The surface this nanobody covers belongs to a CARD domain-containing protein from Hyloidea, and it has two parts. One is a largely helical face, dotted with charged side chains. The other is a loop near the target's C terminus that carries two adjacent phenylalanines.

Target sequence: MGNKARGELKGFRLQLVERCSEPLIKGLIDELIDEKILSDAEMETIIQGNALRADKCRLLIDIVIGKGDKSCNKLLQKIREKDPALSEDLGITDNPKNNNNSTLDLIGSSEPQSFFMA

Starting nanobody: QVQLQESGGGLVQPGGSLRLSCAASGDTSSITSVGWYRQAPGHQRELVAVKFADDGTVYTESVKGRFTISRDNARKMVYLQMNSLKPEDTAVYYCNANEDNDDDDDYYYEDYWGQGTQVTVSS

In silico complex, binder last:
């Protein structure tokens, strides 16, 4: 529950979909497979099931958003590492100088980890 | 271990509707998402829809607006309501559940698959 990275990723979504290159998308997928954030089935769907770069990027981002704040933070971290110029242009930083997100009180409390919990 | 059983497939005319069900059993306490994949003969399995523990959903583009994923936590059921069906929706549909034991340690990643239910949309 910290939803800070998730909110940040949602905020960058439109510009990422417009600007992520195909090589960046493939590199991010490879990293997220290594981190066990994406499954092979998800990777196959993103790459093979979508002809357009924008659709690949959109699906990648939306799957990661659904997986939670830690996964979103990893994706943002990997974007900064693999494309620093894009990250700088969009303002994707790991430095919280824009400390608007210093409180976690506004974002819901504990996130359920189990799918079938009531 | 988790077992998944799909039901609700069948033959339907284009424009028709079907509702698929996925019943989960066993130790489901570590499942973090449940979804549907489909596979047509000669094609790779592709994601159709997934629902996450926080109720977020993702759909593949070709089904947006026509398919709806939902769940009943008390019954350990996940559903796929499929409306406005097209011949290209013909496939075996599989329920898929993911178990992610701990993001910080990331020690275990498991996924579980049902045996599938056939959906045929034929004019």
């Amino acid at each position: 529950m910290g939803n800070k990275a998730r909110g940040e990723l949602k905020g960058f979504r439109l510009q990422l979909v417009e600007r992520c290159s195909e090589p960046l998308i493939k590199g991010l997928i490879d990293e997220l497979i290594d981190e066990k954030i994406l499954s092979d089935a998800e990777m196959e769907t993103i790459i093979q099931g979508n002809a357009l770069r924008a659709d690949k990027c959109r699906l990648l981002i939306d799957i990661v958003i659904g997986k939670g704040d830690k996964s979103c933070n990893k994706l943002l971290q990997k974007i900064r590492e693999k494309d620093p110029a894009l990250s700088e242009d969009l303002g994707i930083t790991d430095n919280p100088k824009n400390n608007n997100n210093s409180t976690l009180d506004l974002i819901g409390s504990s996130e359920p980890q189990s799918f079938f919990m009531a | 271990q988790v077992q998944l059983q799909e039901s609700g497939g069948g033959l339907v005319q284009p424009g028709g509707s079907l509702r698929l069900s996925c019943a989960a059993s066993g130790d489901t306490s570590s499942i973090t998402s449940v979804g549907w994949y489909r596979q047509a003969p000669g094609h790779q399995r592709e994601l159709v829809a997934v629902k996450f523990a926080d109720d977020g959903t993702v759909y593949t583009e070709s089904v947006k607006g026509r398919f709806t994923i939902s769940r009943d936590n008390a019954r350990k059921m996940v559903y796929l309501q499929m409306n406005s069906l097209k011949p290209e929706d013909t496939a075996v549909y599989y329920c898929n559940a993911n178990e992610d034991n701990d993001d910080d340690d990331d020690y275990y990643y498991e996924d579980y698959w049902g045996q599938g239910t056939q959906v045929t949309v034929s004019s």

All the structures and binding outcomes here come from computation, and none has been measured. Residues are numbered sequentially along each chain, not by an antibody scheme, and every swap is in the binder.

In the starting model, the binder's CDR1 and nearby framework, including V34, R71, N73 and V78, gather around target F115 and F116. In CDR2, F52 lies against target G66 and K67, and D54 forms a salt bridge with target R6. CDR3 reaches target K36 and S39, while framework residues Y37, L47 and W113 cover target A41 and T45.

## Mutant 1: position 53

The first mutant swaps A to W at position 53, in CDR2, and predicted binding is greatly enhanced. The alanine only grazes the target loop from P112 to F115. Tryptophan lies against target G66 and K67 as well as E111, P112 and Q113, so its broad indole probably helps by bridging the two parts of the site. Elsewhere, binder T32 gains contact with target P112 and binder Y107 with target K70, while binder I31 gives up its packing against target F115. This becomes the best design so far.

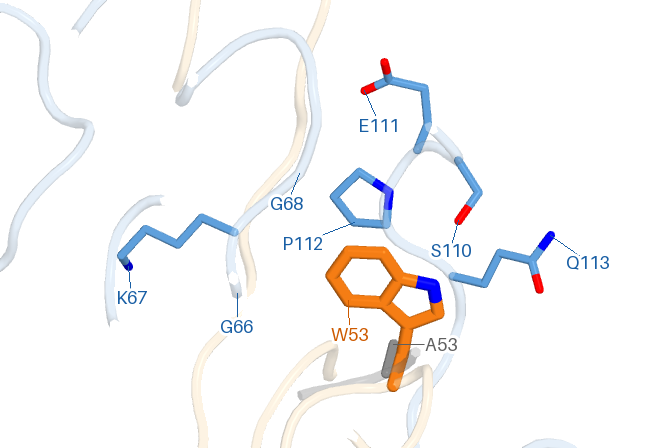
A to W at position 53, with the old side chain gray, the new one orange and target residues, including G66, K67 and E111 to Q113, blue. Here and below, any dashes link polar atoms that lie close in one sampled model; some don't hold up in repeat predictions, and the text doesn't count them.

## Mutant 2: position 31

In silico, I to L at position 31, in CDR1, should leave affinity about the same. Both residues make a backbone-to-backbone hydrogen bond with target F115, which needs no particular side chain. Leucine adds contact with target F116, binder D100 gains a salt bridge with target K67, and binder Y109 meets target K36. The additions bring no clear benefit, and I31 stays.

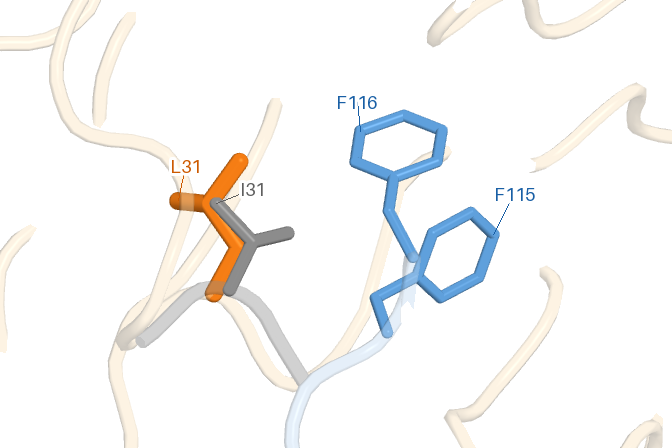
I to L at position 31, beside target F115 and F116.

## Mutant 3: position 52

With F to I at position 52, in CDR2, the binder's hold is predicted to loosen. Phenylalanine rests against target G66 and K67, whereas isoleucine meets target L59 and D62 in a shifted pose. Binder Y37 gains hydrogen bonds to target A41 and T45, but binder L47 loses its bond to that threonine, and binder T32 and W53 part from target P112 and E111, respectively. Glycine leaves a helix's backbone exposed, and a flat ring plausibly covers that spot better than a branched side chain. F52 is kept.

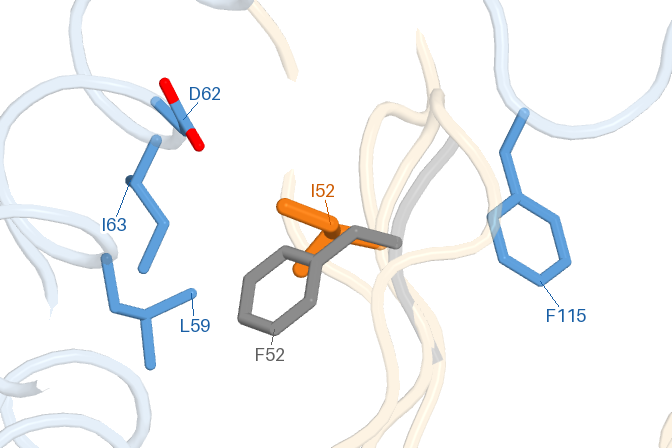
F to I at position 52, with the old binder laid onto the new pose near target L59, D62, I63 and F115.

## Mutant 4: position 52

The binder is altered by F to K at position 52, and its modelled grip is thereby much loosened. The pose shifts, and in place of the ring's contacts with target G66 and K67, the lysine just brushes target F115. The likely cost is lost packing, perhaps compounded by bringing a positive charge toward target K67. The swap is dropped.

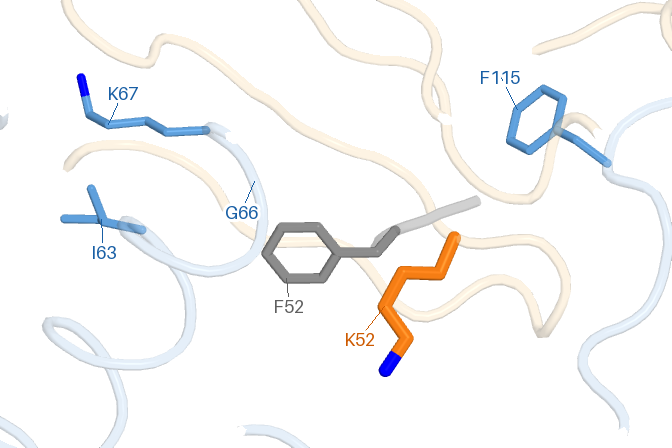
F to K at position 52, with target I63, G66, K67 and F115.

## Mutant 5: position 33

Swapping S to F at position 33, in CDR1, leaves the predicted hold tighter than in the best design so far. Serine hardly reaches target F115, while phenylalanine settles against target K67. Lysine has a long hydrocarbon stem beneath its charge, and covering that stem with a ring could account for the gain. F33 is carried forward with W53.

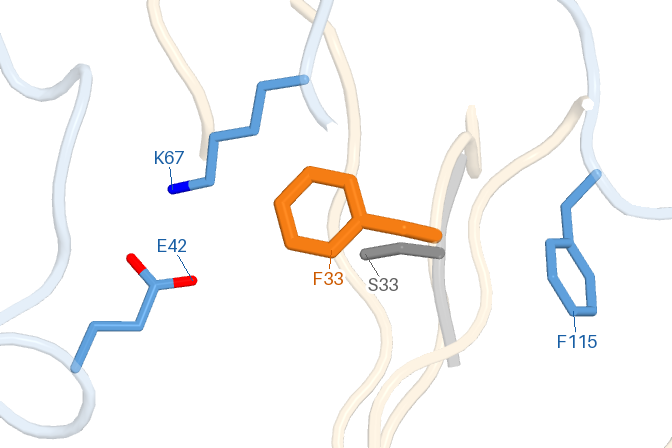
S to F at position 33, with target E42, K67 and F115.

## Mutant 6: position 109

For Y to F at position 109, in CDR3, computed affinity is improved. In the best design so far, the tyrosine lies against target I37 and K67, shares a backbone hydrogen bond with target K36, and also bonds to the backbone of target K67. Phenylalanine keeps all but that last bond. The hydroxyl may not repay the cost of taking it out of water, although a new hydrogen bond between binder Q44 and target Q48 could also contribute. The best design so far now carries F33, W53 and F109.

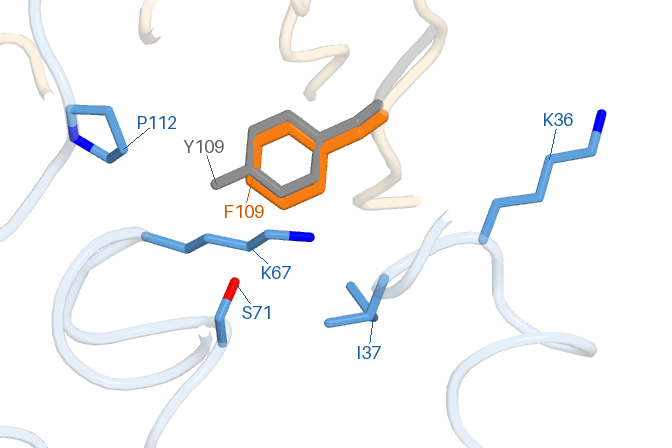
Y to F at position 109, among target K36, I37, K67, S71 and P112.

## Mutant 7: position 53

This mutant swaps W to Y at position 53, and predicted binding is sharply diminished. Tryptophan at this stage spans target K67, G68, E111, P112 and Q113. With tyrosine, the binder cannot be placed reliably, so there are no new contacts to interpret. Being aromatic is apparently not enough, and the larger indole may be needed to cover the span. W53 stays.

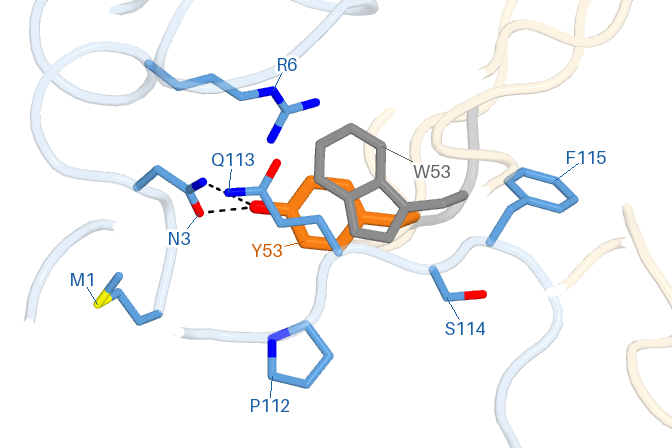
W to Y at position 53, with target M1, N3, R6 and P112 to F115.

## Mutant 8: position 33

By calculation, F to W at position 33 should lower affinity considerably. Tryptophan keeps the phenylalanine's contact with target K67 and adds target E42 and I63. Binder N98 and Y107 gain hydrogen bonds to target K67, while binder F52 loses touch with it. The contacts do not explain so large a drop, though the bulkier ring may disturb its neighbours around that lysine. F33 is retained.

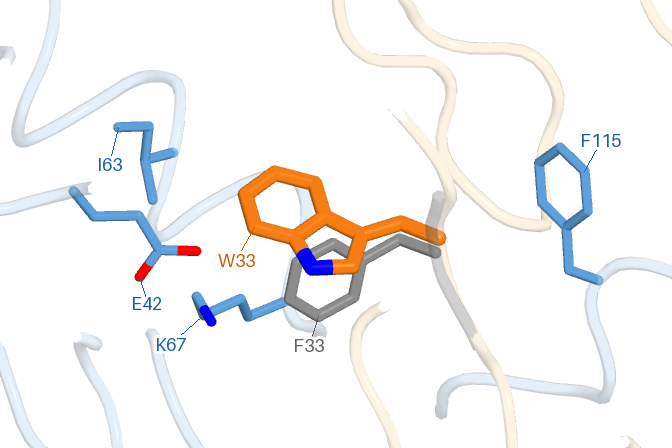
F to W at position 33, with target E42, I63, K67 and F115.

## Mutant 9: position 54

Once D to A at position 54 is present in CDR2, the hold is expected to loosen greatly. Aspartate forms a salt bridge with target R6, which a methyl group cannot do, and the mutant has no dependable docking arrangement. That suggests the charge pair helps locate CDR2 on the target. D54 stays.

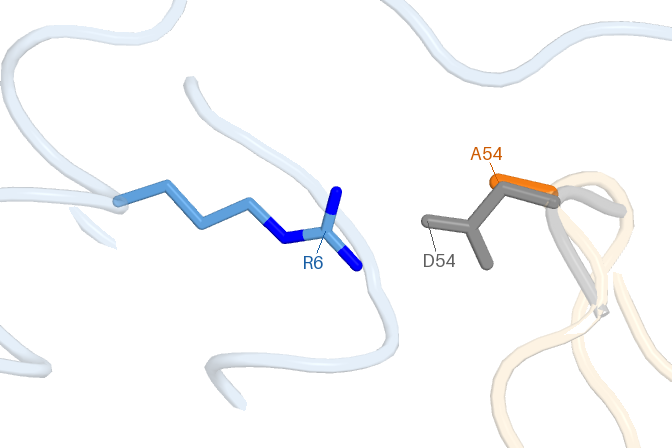
D to A at position 54, with the mutant laid onto the earlier design's pose beside target R6.

## Mutant 10: position 53

Here the binder takes W to T at position 53, which makes its predicted grip far looser. Where tryptophan reaches from target K67 and G68 across to the C-terminal loop, threonine yields no trustworthy placement. A short, branched side chain presumably leaves most of that space empty. The swap is set aside.

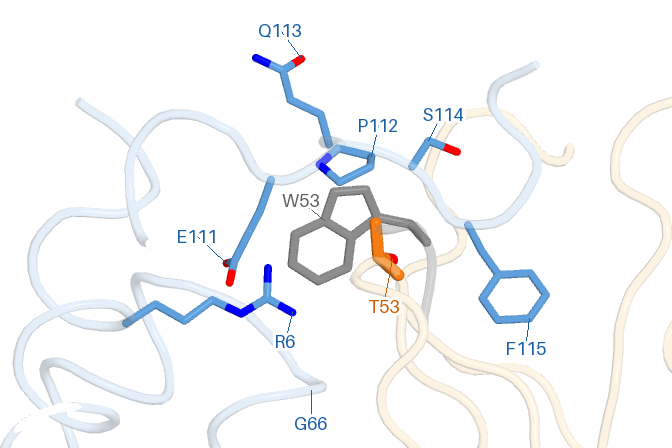
W to T at position 53, with target R6, G66 and E111 to F115.

## Mutant 11: position 54

Swapping D to S at position 54 leaves the modelled hold much looser than in the best design so far. Target R6 loses its salt-bridge partner, and the binder's position becomes uncertain. Serine can form hydrogen bonds but fares much as alanine does, which points to the carboxylate's charge or reach as the useful feature. The aspartate is kept.

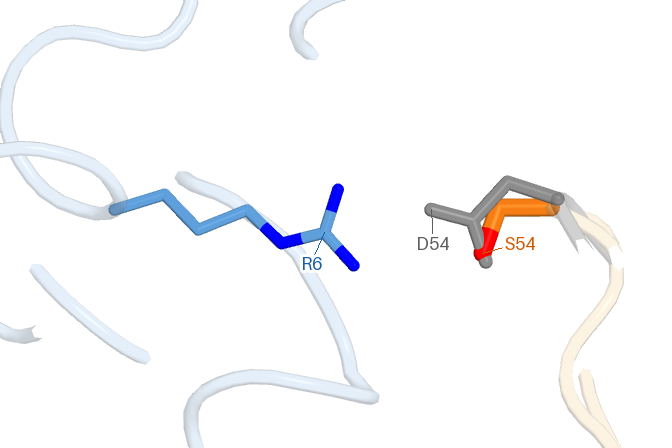
D to S at position 54, with the mutant superposed on the earlier design's pose near target R6.

## Mutant 12: position 53

For W to D at position 53, predicted affinity is severely compromised. The indole's broad contact gives way to a complex too uncertain to read. Aspartate offers little packing surface, and although target K67 is nearby, so is target E111, which could repel it. W53 remains.

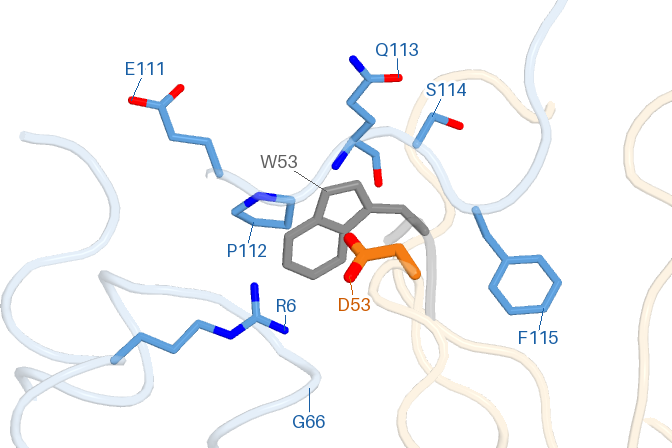
W to D at position 53, with target R6, G66 and E111 to F115.

## Mutant 13: position 53

This mutant swaps W to A at position 53, restoring the starting residue, and computed binding is greatly diminished. Alanine cannot span the distance from target K67 to the C-terminal loop, and no convincing pose emerges. Binder F33 and F109 are both still present, so they evidently cannot make up for the tryptophan, which is kept.

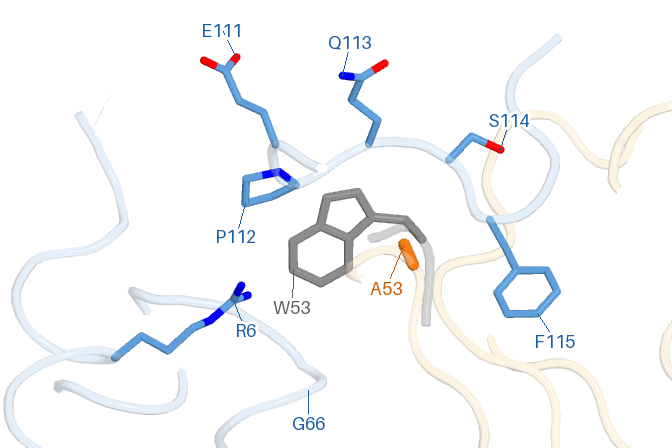
W to A at position 53, with target R6, G66 and E111 to F115.

## Mutant 14: position 58

In silico, V to H at position 58, in CDR2, should reduce affinity by a wide margin. Valine sits against target D62, while histidine meets target L59 and the pose moves. Binder F52 leaves target G66 and K67 for D62, binder W53 loses target K67, and binder T32 and F33 pick up target G66. The larger, more polar ring seems to fit poorly and push the CDR2 aromatics out of register. V58 stays.

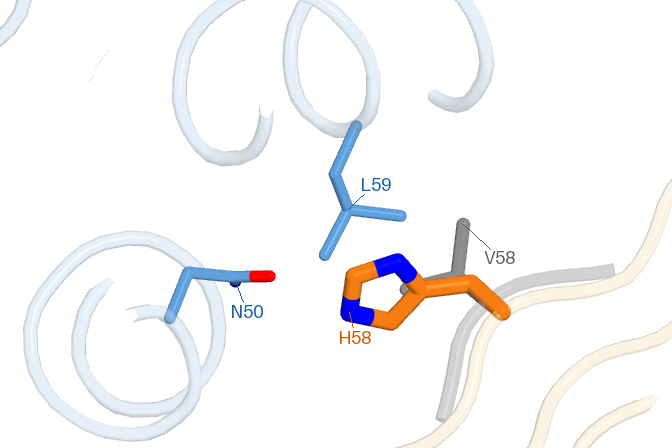
V to H at position 58, with the old binder laid onto the new pose near target N50 and L59.

## Mutant 15: position 107

With Y to R at position 107, in CDR3, the hold is predicted to slacken drastically. Tyrosine lies against target I37 and K70. Arginine trades that packing for a salt bridge with target E111 and a hydrogen bond to the backbone of target K67, but puts its positive charge near target K70. Binder F52 and W53 both lose target K67, W53 also loses target G68, and binder E61 approaches the like-charged target D55. Repulsion and lost packing probably outweigh the new bonds, and Y107 is retained.

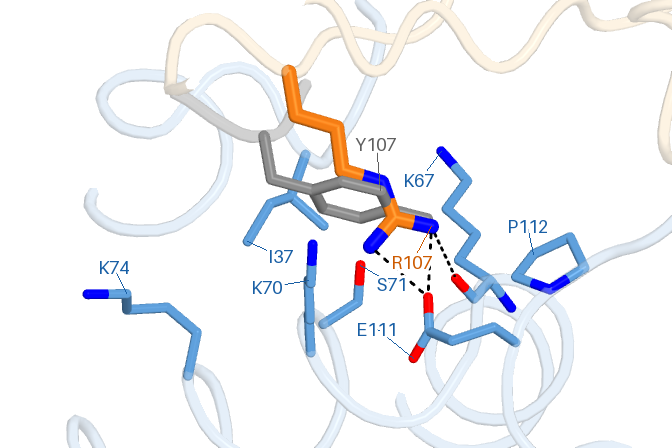
Y to R at position 107, with target residues including I37, K67, K70 and E111.

## Mutant 16: position 53

The binder is changed by W to L at position 53, and its computed grip is much weakened. Leucine is hydrophobic, yet no reliable arrangement replaces the tryptophan's contacts with target K67, G68 and E111 to Q113. Together with the other swaps here, this implies that the indole's size and flat shape matter beyond simple hydrophobicity. The leucine is not kept.

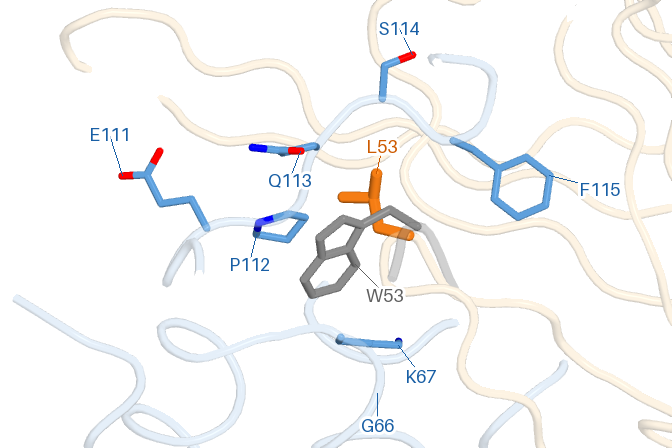
W to L at position 53, with the mutant laid onto the earlier design's pose beside target G66, K67 and E111 to F115.

## Mutant 17: position 52

Swapping F to W at position 52 leaves the predicted hold far looser than in the best design so far. Phenylalanine fits against target G66 and K67, whereas the tryptophan mutant cannot be positioned with confidence. The indole may be too large next to binder W53. Since isoleucine and lysine also fare worse, the spot appears to suit a ring of modest size, and F52 stays.

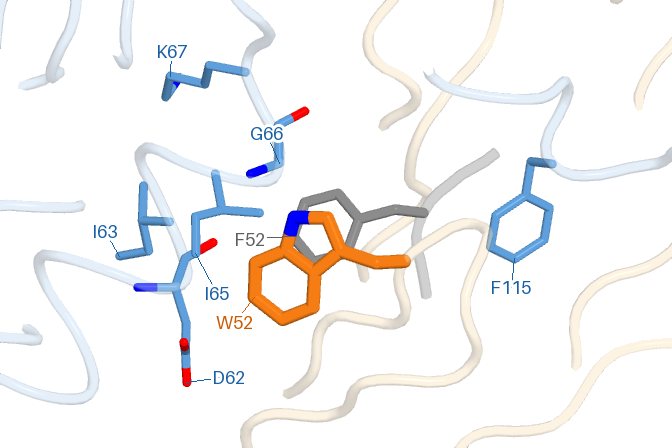
F to W at position 52, with target D62, I63, I65, G66, K67 and F115.

## The resulting design

The best design overall is mutant 6, which combines A to W at position 53, S to F at position 33 and Y to F at position 109. It is predicted to bind far better than the starting nanobody, and its interface is modelled with confidence.

Final nanobody: QVQLQESGGGLVQPGGSLRLSCAASGDTSSITFVGWYRQAPGHQRELVAVKFWDDGTVYTESVKGRFTISRDNARKMVYLQMNSLKPEDTAVYYCNANEDNDDDDDYYFEDYWGQGTQVTVSS

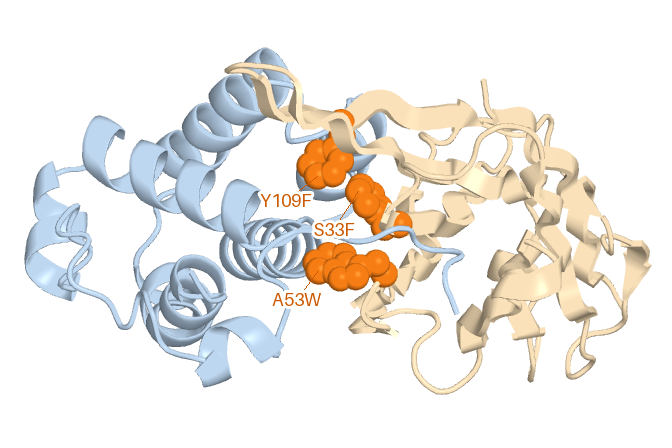
The whole final complex, with the target pale blue, the binder pale orange and the side chains that differ from the start as orange spheres.

## What this target wants

The predictions favor a cluster of aromatic rings around target K67, supplied by binder F33, F52, W53 and F109. Position 53 wants tryptophan, which links that lysine to the loop at target E111 to Q113. Positions 33, 52 and 109 each do best with phenylalanine among the residues tried. Around this cluster, the models favor aspartate at 54 to pair with target R6, a compact valine at 58 against target D62, and tyrosine at 107 against target I37 and K70.

The binder's CDR1 and framework surround target F115 and F116 in both the starting and final models, and its framework also covers target A41 and T45. These contacts are largely untested, apart from position 31, where isoleucine and leucine do about equally well.

The predictions argue against shrinking binder W53, removing the charge at 54, replacing the ring at 52 with isoleucine or lysine, enlarging 33 or 52 to tryptophan, and placing histidine at 58 or arginine at 107. Extra contacts alone are a poor guide on this surface: several swaps add some while pulling the CDR2 rings away from target K67, and each of those is predicted to bind worse.